# Shaping a nanobody against a Bacteroidota ATPase

The surface covered by this nanobody consisted mostly of β-strands, with loops at their margins. It belonged to an ATPase from Bacteroidota, and the sequence shown may be just one domain of that protein.

Target sequence: MKNIKSIATALLMFAGITASYAASKTETIKVSGNCSNCEKTIEKAAKGAGADKAKWDEDTKVLTVTYDDQKTSNDAIQKKVAASGYDTEKYVGDEKAYNALHSCCQYDNKKKAK

Starting nanobody (VHH): QVQLQESGGGLVQAGGSLRLSCAASRSLDFFAAMNWYRQPPGMQRELVATIFSDGDTNYADSVKGRFTISRDRARNTVYLQMNSLKPEDTGVYYCNAIGRGARSPSEGQYWGQGTQVTVSS

Folding the sequences together gives this model.
């Protein structure tokens, strides 16, 4: 019975190299915020998650990021921004971090502003 | 309605240069960013360069030092200067623009039809 072991040696396994070629991406993420202090914190968080560039527009609430998908991801960027207290499309901002923001950055008390 | 029109593609030998143009039907101030993408034969489309509304830029590692994105606001045009071209730069190059007002990621993105760049060895 043992002769049918498929030996897919050749097509195998570039999984170790992850078959990924590096692909830079520019994407937008909706991120809550009210003021220029929010801009600095949001952009710093995105860069801290590995984004090469991050520009948050106060008027539109849109964070535009450029990143290498071998270094980071949209999801990782959103998580880091949320950890700094700002709501993103996928994640609610960390309550403790949000409550510690300057008052102009507390854009909404839908969660906890007590 | 926003339209983007690419031009400047063609056939060039390795080591050569090309300049791509992307004319927008609206002021460039309407956009948060403008991008050049490329699609090599049989591969997925990949980002090459970005210019943000404040003039800051970003490049894919594979083109850093060889390609330059720039703009002419008076002509509503974005350029990609491609120097020291290699066969692996071959592909269809697309202009892409991201609008400032986005209710979703796909809303407010605009694409040109693409221009072929072929780099022969």
């Amino acid at each position: 019975m043992k002769n049918i072991k498929s030996i897919a040696t050749a097509l195998l396994m570039f999984a170790g190299i992850t078959a990924s070629y590096a692909a830079s991406k520019t994407e937008t993420i909706k991120v809550s915020g009210n003021c220029s202090n929010c801009e600095k914190t949001i952009e710093k968080a995105a860069k801290g998650a590995g984004a090469d560039k991050a520009k948050w527009d106060e008027d539109t609430k849109v964070l535009t990021v450029t990143y290498d998908d071998q270094k980071t991801s949209n999801d990782a960027i959103q998580k880091k921004v949320a950890a700094s207290g700002y709501d993103t499309e996928k994640y609610v901002g960390d309550e403790k971090a949000y409550n510690a923001l300057h008052s102009c950055c507390q854009y909404d008390n839908k969660k906890k502003a007590k | 309605q926003v339209q983007l029109q690419e031009s400047g593609g063609g056939l060039v030998q390795a080591g050569g240069s090309l300049r791509l143009s992307c004319a927008a039907s609206r002021s460039l101030d309407f956009f948060a960013a403008m991008n050049w993408y490329r699609q090599p034969p049989g591969m997925q489309r990949e980002l090459v360069a970005t210019i943000f509304s404040d003039g800051d830029t970003n490049y894919a590692d594979s083109v850093k030092g060889r390609f330059t994105i720039s703009r002419d606001r008076a002509r509503n045009t974005v350029y990609l200067q491609m120097n020291s071209l290699k066969p692996e730069d071959t592909g269809v190059y697309y202009c892409n623009a991201i609008g400032r007002g986005a209710r979703s990621p796909s809303e407010g993105q605009y694409w040109g039809q693409g221009t072929q760049v072929t780099v022969s060895s």

On the target, the strands contributed S24 to K30, D52, K53, K55, V62, T64 and T66, and the loops contributed T60 and E89. Numbering runs sequentially along each chain and follows no antibody scheme. The structures and all effects on binding came from computation rather than experiment.

Every substitution was made in the nanobody, and each mutant was compared with the parent sequence, meaning the best design up to that point. The starting nanobody could not be placed on the target with confidence.

## 1. F52E/R100N/P105Y

Predicted binding was weaker with F52E/R100N/P105Y. CDR2 traded an aromatic ring for an acid, while CDR3 lost a positive charge and a rigid proline. Neither parent nor mutant had a reliable pose, so contacts could not explain the difference.

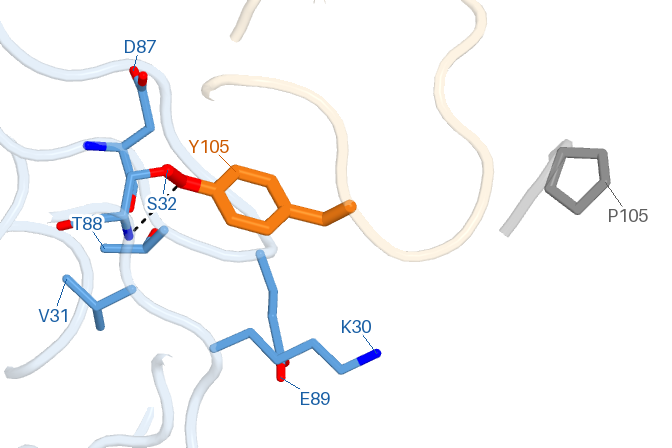
P105Y near target K30, S32, D87 and E89, with the old binder laid onto the new pose, the old side chain gray, the new one orange and target residues blue. Throughout, dashed lines are the polar contacts of just the one model drawn; the discussion ignores those that don't recur across predictions.

## 2. N58Y/I98R

N58Y/I98R came out behind in the prediction. It put an aromatic ring in CDR2 and replaced a hydrophobic CDR3 side chain with a charged one. The placement remained uncertain, and the two effects could not be separated.

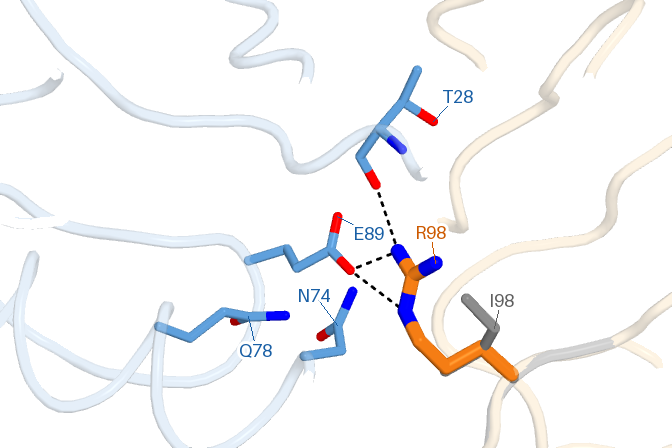
I98R near target T28, N74, Q78 and E89, with the old binder laid onto the new pose.

## 3. N35V/F52Y/D54Q

With N35V/F52Y/D54Q, the modelled interaction got weaker. A CDR1 amide became hydrophobic, and CDR2 gained a hydroxyl and lost a negative charge. Again there were no trustworthy contacts to interpret.

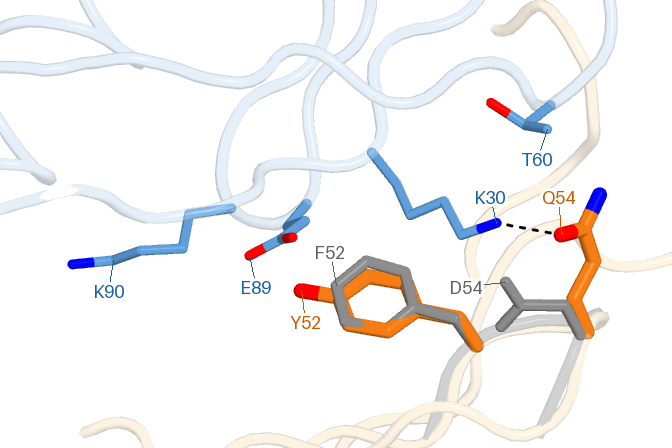
F52Y and D54Q near target K30, T60, E89 and K90, with the old binder laid onto the new pose.

## 4. D54E/D56Q/I98V

D54E/D56Q/I98V also gave weaker predicted binding. These were fairly conservative substitutions, lengthening two CDR2 side chains, neutralizing one of them and trimming a CDR3 residue. No convincing pose emerged.

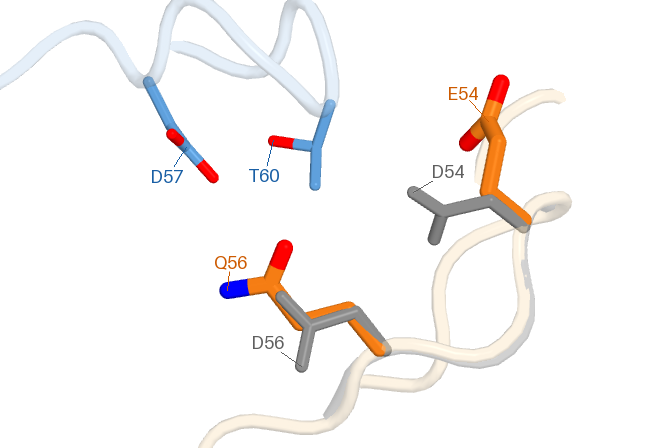
D56Q and D54E near target D57 and T60, with the old binder laid onto the new pose.

## 5. N35Q

The single substitution N35Q fell behind in the prediction. It lengthened the CDR1 amide by one methylene, but with no dependable pose the reason for the loss was unclear. The starting nanobody remained the parent sequence.

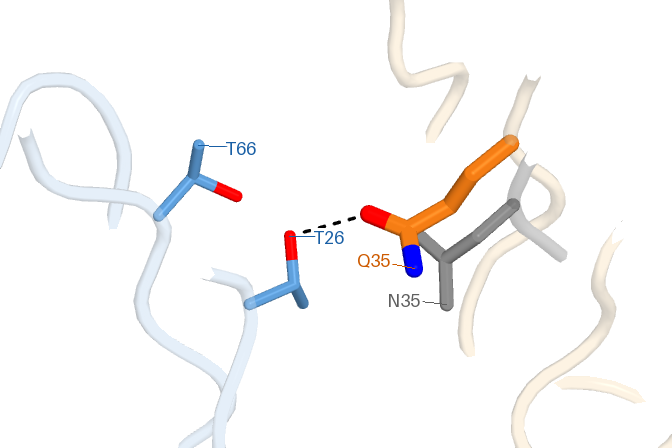
N35Q with target T26 and T66.

## 6. N58F

N58F made predicted binding far stronger. The nanobody now took a confident pose, in which F58 of CDR2 lay against target S24, D52, K53 and T66.

A flat, nonpolar ring can cover the threonine methyl and the carbon portions of charged side chains, which probably anchored the loop as asparagine could not. Tyrosine had brought no such gain in mutant 2, though either its hydroxyl or the accompanying I98R could have been responsible. N58F was carried forward.

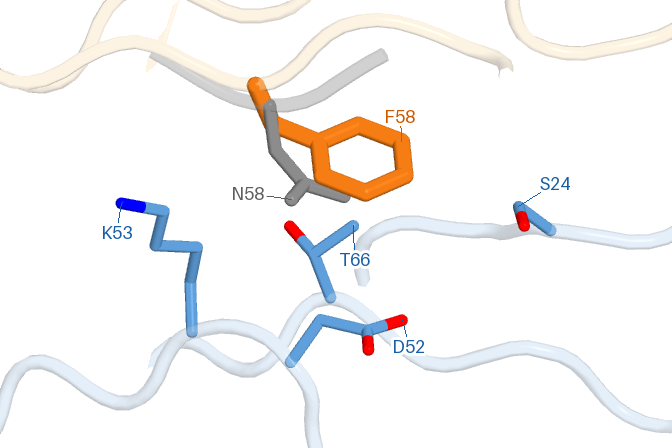
N58F with target S24, D52, K53 and T66.

## 7. F52I/R103S

The modelled interaction got much weaker with F52I/R103S. In the parent sequence, F52 of CDR2 rested on target K53 and K55, whereas R103 of CDR3 only grazed target E89. The mutant lost its reliable pose. Removing a ring from the lysines' aliphatic stems was the likelier cause, although it was not tested alone.

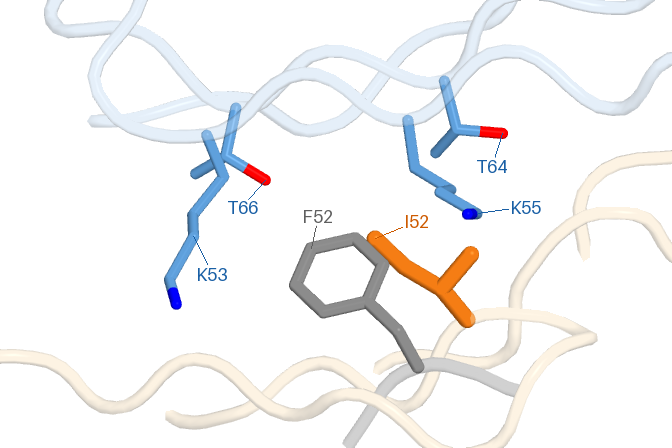
F52I with target K53, K55, T64 and T66.

## 8. F58V/I98V

F58V/I98V came out far behind in the prediction. Both side chains shrank: F58 had covered target S24, D52, K53 and T66, and I98 had leaned on target T26. The pose became uncertain, perhaps because valine was too short to maintain the packing at one or both sites.

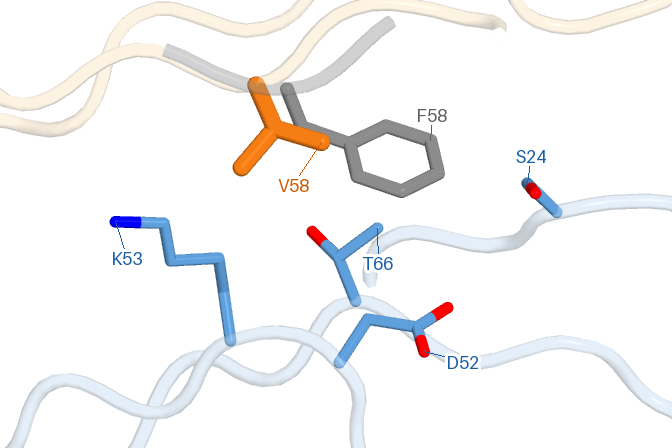
F58V with target S24, D52, K53 and T66.

## 9. D54H/I98D/R100T

Predicted binding dropped sharply with D54H/I98D/R100T. Binder D54 had formed a salt bridge with target K55, and I98 had touched target T26. Binder R100 had paired with target D57 and made a backbone hydrogen bond to target T60. The mutant removed both charges and put an acid at a packing position. Any of these could have cost it the pose.

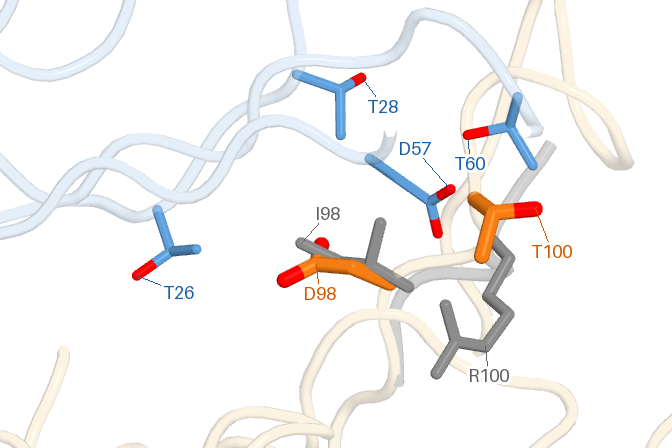
R100T and I98D with target T26, T28, D57 and T60, with the mutant laid onto the earlier design's pose.

## 10. R100K/G101Y

R100K/G101Y came out ahead in the prediction. Binder K100 settled against target T60, giving up the arginine's salt bridge to D57 and backbone hydrogen bond to T60. Where G101 had only brushed target T60 and V62, Y101 packed against T60. Elsewhere, binder I98 gained contact with target T28, and binder D56 stopped packing on target K53.

The salt bridge to D57 was therefore dispensable in this setting. Added packing may have outweighed it, but neither substitution could be credited alone. Both entered the parent sequence.

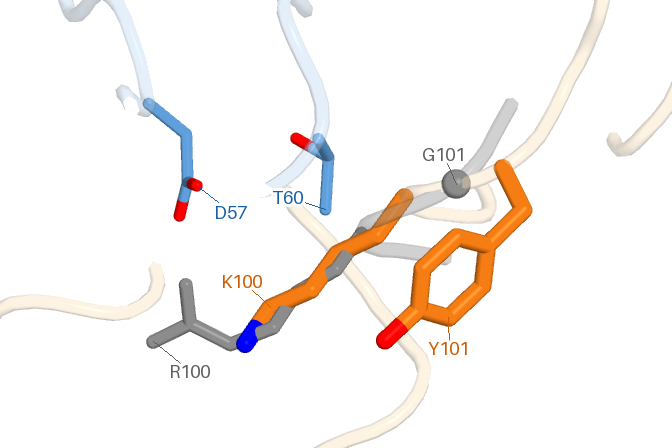
R100K and G101Y with target D57 and T60.

## 11. A102Y

A102Y left predicted binding essentially unchanged. The CDR3 alanine had skimmed target K30, and the tyrosine reached T28, K30, V62 and E89, but only lightly. Extra bulk without close packing apparently added little, and the substitution was not kept.

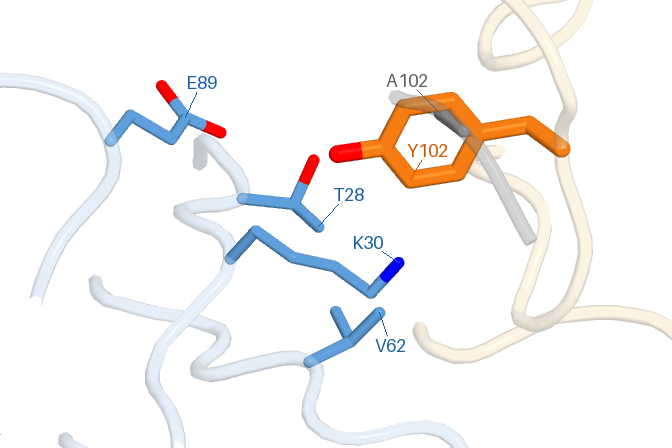
A102Y with target T28, K30, V62 and E89.

## 12. A33Q/F52Q

With A33Q/F52Q, predicted binding was far weaker. A33 of CDR1 had sat at the fringe of target T26 and T64, while F52 lay across target K53, K55 and T64. The mutant could not be placed reliably. Glutamine may have crowded the first site or been a poor replacement for the ring at the second.

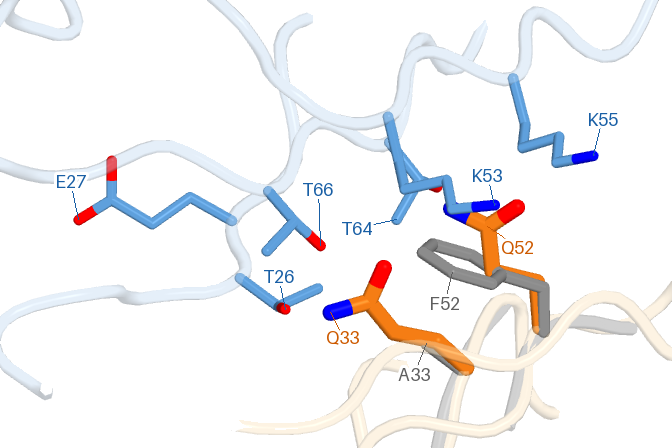
F52Q and A33Q with target T26, K53, K55 and T64, with the mutant laid onto the earlier design's pose.

## 13. D54N/Y101F

D54N/Y101F fell far behind in the prediction. Both substitutions nearly preserved shape, yet the pose became unreliable. Asparagine could not keep the salt bridge from binder D54 to target K55, and phenylalanine removed the hydroxyl from the ring on target T60. Since Y101 had shown no hydrogen bond to the target, the lost charge was the more plausible cause.

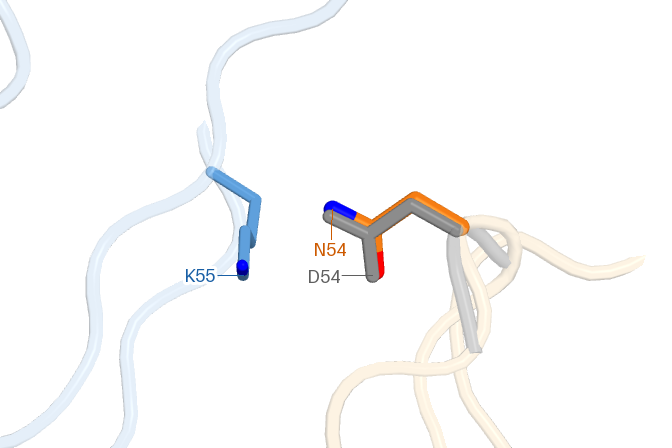
D54N with target K55, with the mutant laid onto the earlier design's pose.

## 14. T50G/F58M

T50G/F58M greatly weakened the modelled interaction. T50 of CDR2 had both hydrogen-bonded to and packed against target T26, and glycine had no side chain for either job. Flexible methionine replaced the ring over target S24, D52, K53 and T66. Either change might explain why no dependable pose remained.

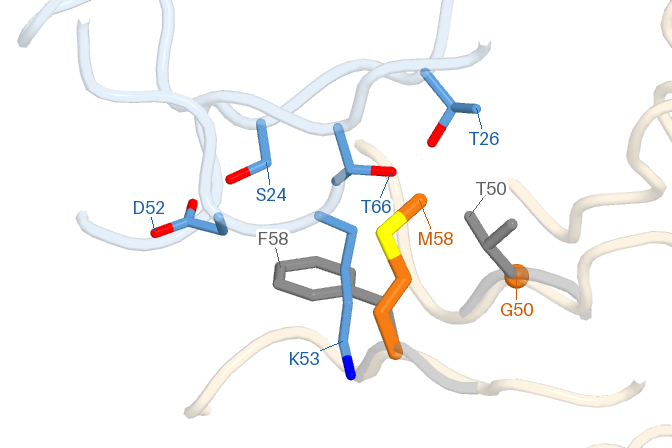
F58M and T50G with target S24, T26, D52, K53 and T66, with the mutant laid onto the earlier design's pose.

## 15. N35R/D56E

Predicted binding was much weaker for N35R/D56E. Binder N35 had nestled against target T26, and binder D56 had formed salt bridges with target K53 and K55. The pose was lost even though the acid kept its charge. Arginine may have been too large beside T26, or glutamate too long to align with the lysines.

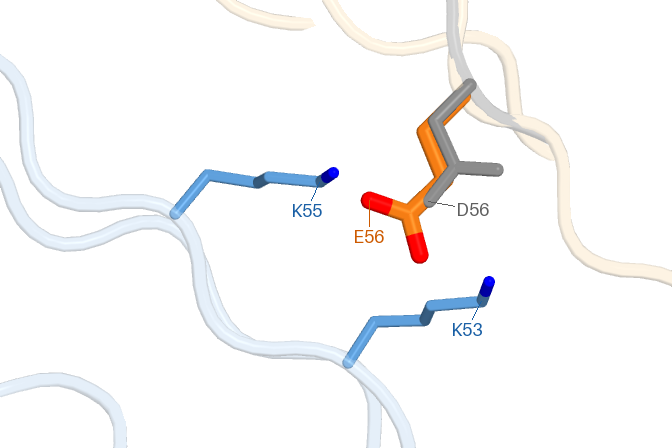
D56E with target K53 and K55, with the mutant laid onto the earlier design's pose.

## 16. G99L

G99L came out about level in the prediction. Neither glycine nor leucine at this CDR3 position made steady contact with the target, so the added hydrophobic surface presumably had nothing to cover. The parent sequence kept its glycine.

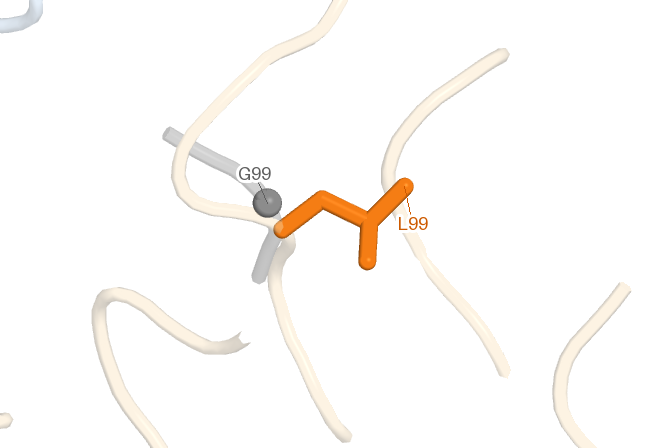
G99L, with no target residue close enough to be drawn.

## 17. I98E

The modelled interaction became far weaker with I98E. Isoleucine had lain along target T26, E27 and T28, and with glutamate the pose was no longer reliable. An acid here would probably be partly buried and close to the like charge of E27. This single substitution suggested a need for a nonpolar side chain, consistent with the losses in mutants carrying arginine or aspartate here.

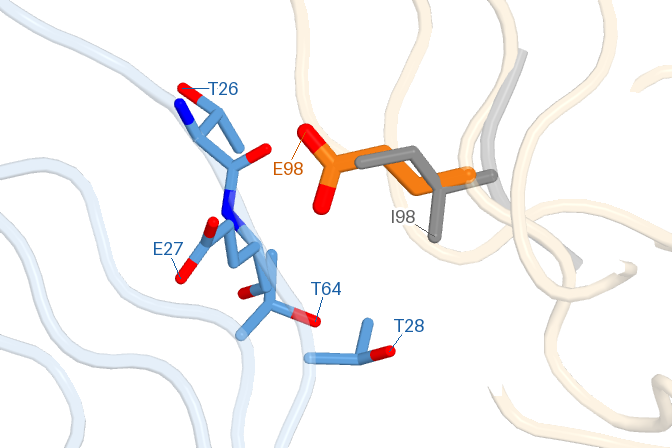
I98E with target T26, E27, T28 and T64, with the mutant laid onto the earlier design's pose.

## 18. I98L/A102Y/S106E

I98L/A102Y/S106E gave stronger predicted binding. L98 kept the isoleucine's contacts with target T26, E27 and T28, and CDR3 position 106 had no steady target contact before or after. Y102 went well beyond the alanine's light touch on K30: it packed against target T28, K30 and V62, hydrogen-bonded to T28 and made a backbone hydrogen bond to K30.

A102Y alone had made no real difference in mutant 11, so one or both companion substitutions may have helped the loop seat the ring. All three were retained.

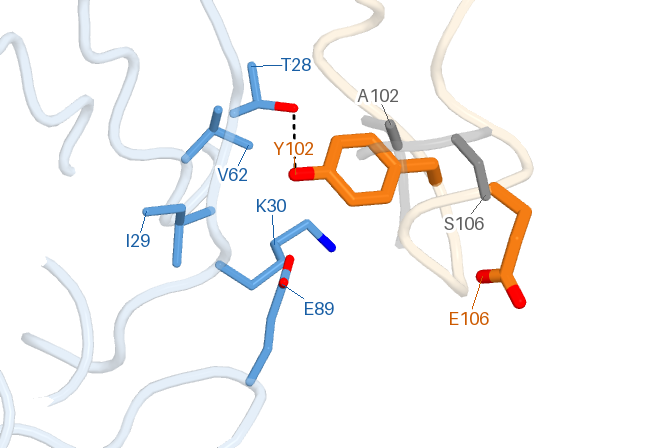
A102Y and S106E with target T28, I29, K30, V62 and E89.

## What this target wants from a binder

Mutant 18 was the best design overall, carrying N58F/I98L/R100K/G101Y/A102Y/S106E. It had a confidently modelled interface and far stronger predicted binding than the starting nanobody.

Final sequence: QVQLQESGGGLVQAGGSLRLSCAASRSLDFFAAMNWYRQPPGMQRELVATIFSDGDTFYADSVKGRFTISRDRARNTVYLQMNSLKPEDTGVYYCNALGKYYRSPEEGQYWGQGTQVTVSS

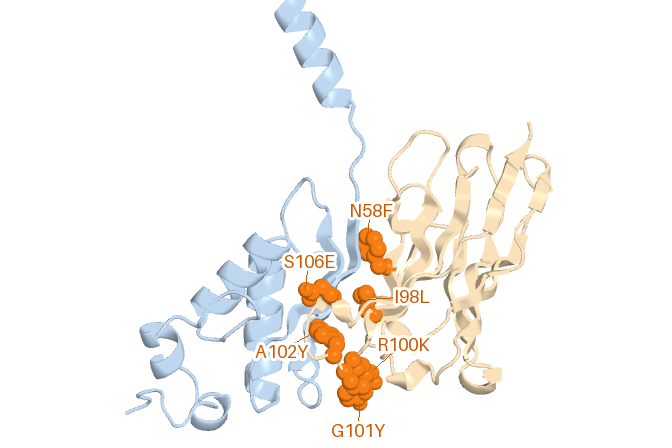
The final complex, with the target pale blue, the binder pale orange and the side chains that differ from the start as orange spheres.

In CDR2, the predictions favored phenylalanine at binder position 58, over target S24, D52, K53 and T66, which was the only gain traced to a single substitution. They also favored keeping F52 against target K53, K55 and T64, with the short acids D54 and D56 pairing with those lysines, although these residues were only ever changed alongside others.

Around target T26, the best model kept compact polar side chains at binder N35 and T50. The untested framework residues Y37 and L47 added a hydrogen bond to the T26 backbone and packing on S24 and K25, respectively. In CDR3, the predictions favored leucine or isoleucine at 98 along target T26 to T28, K100 and Y101 together on target T60, and, in the company of L98 and E106, Y102 against target T28, K30 and V62.

The clearest thing to avoid was a charge at binder position 98, especially an acid. Mutants that removed the CDR2 rings, altered its acids or enlarged N35 also fared worse in the predictions, and bulk that made little or no contact with the target brought no predicted benefit by itself.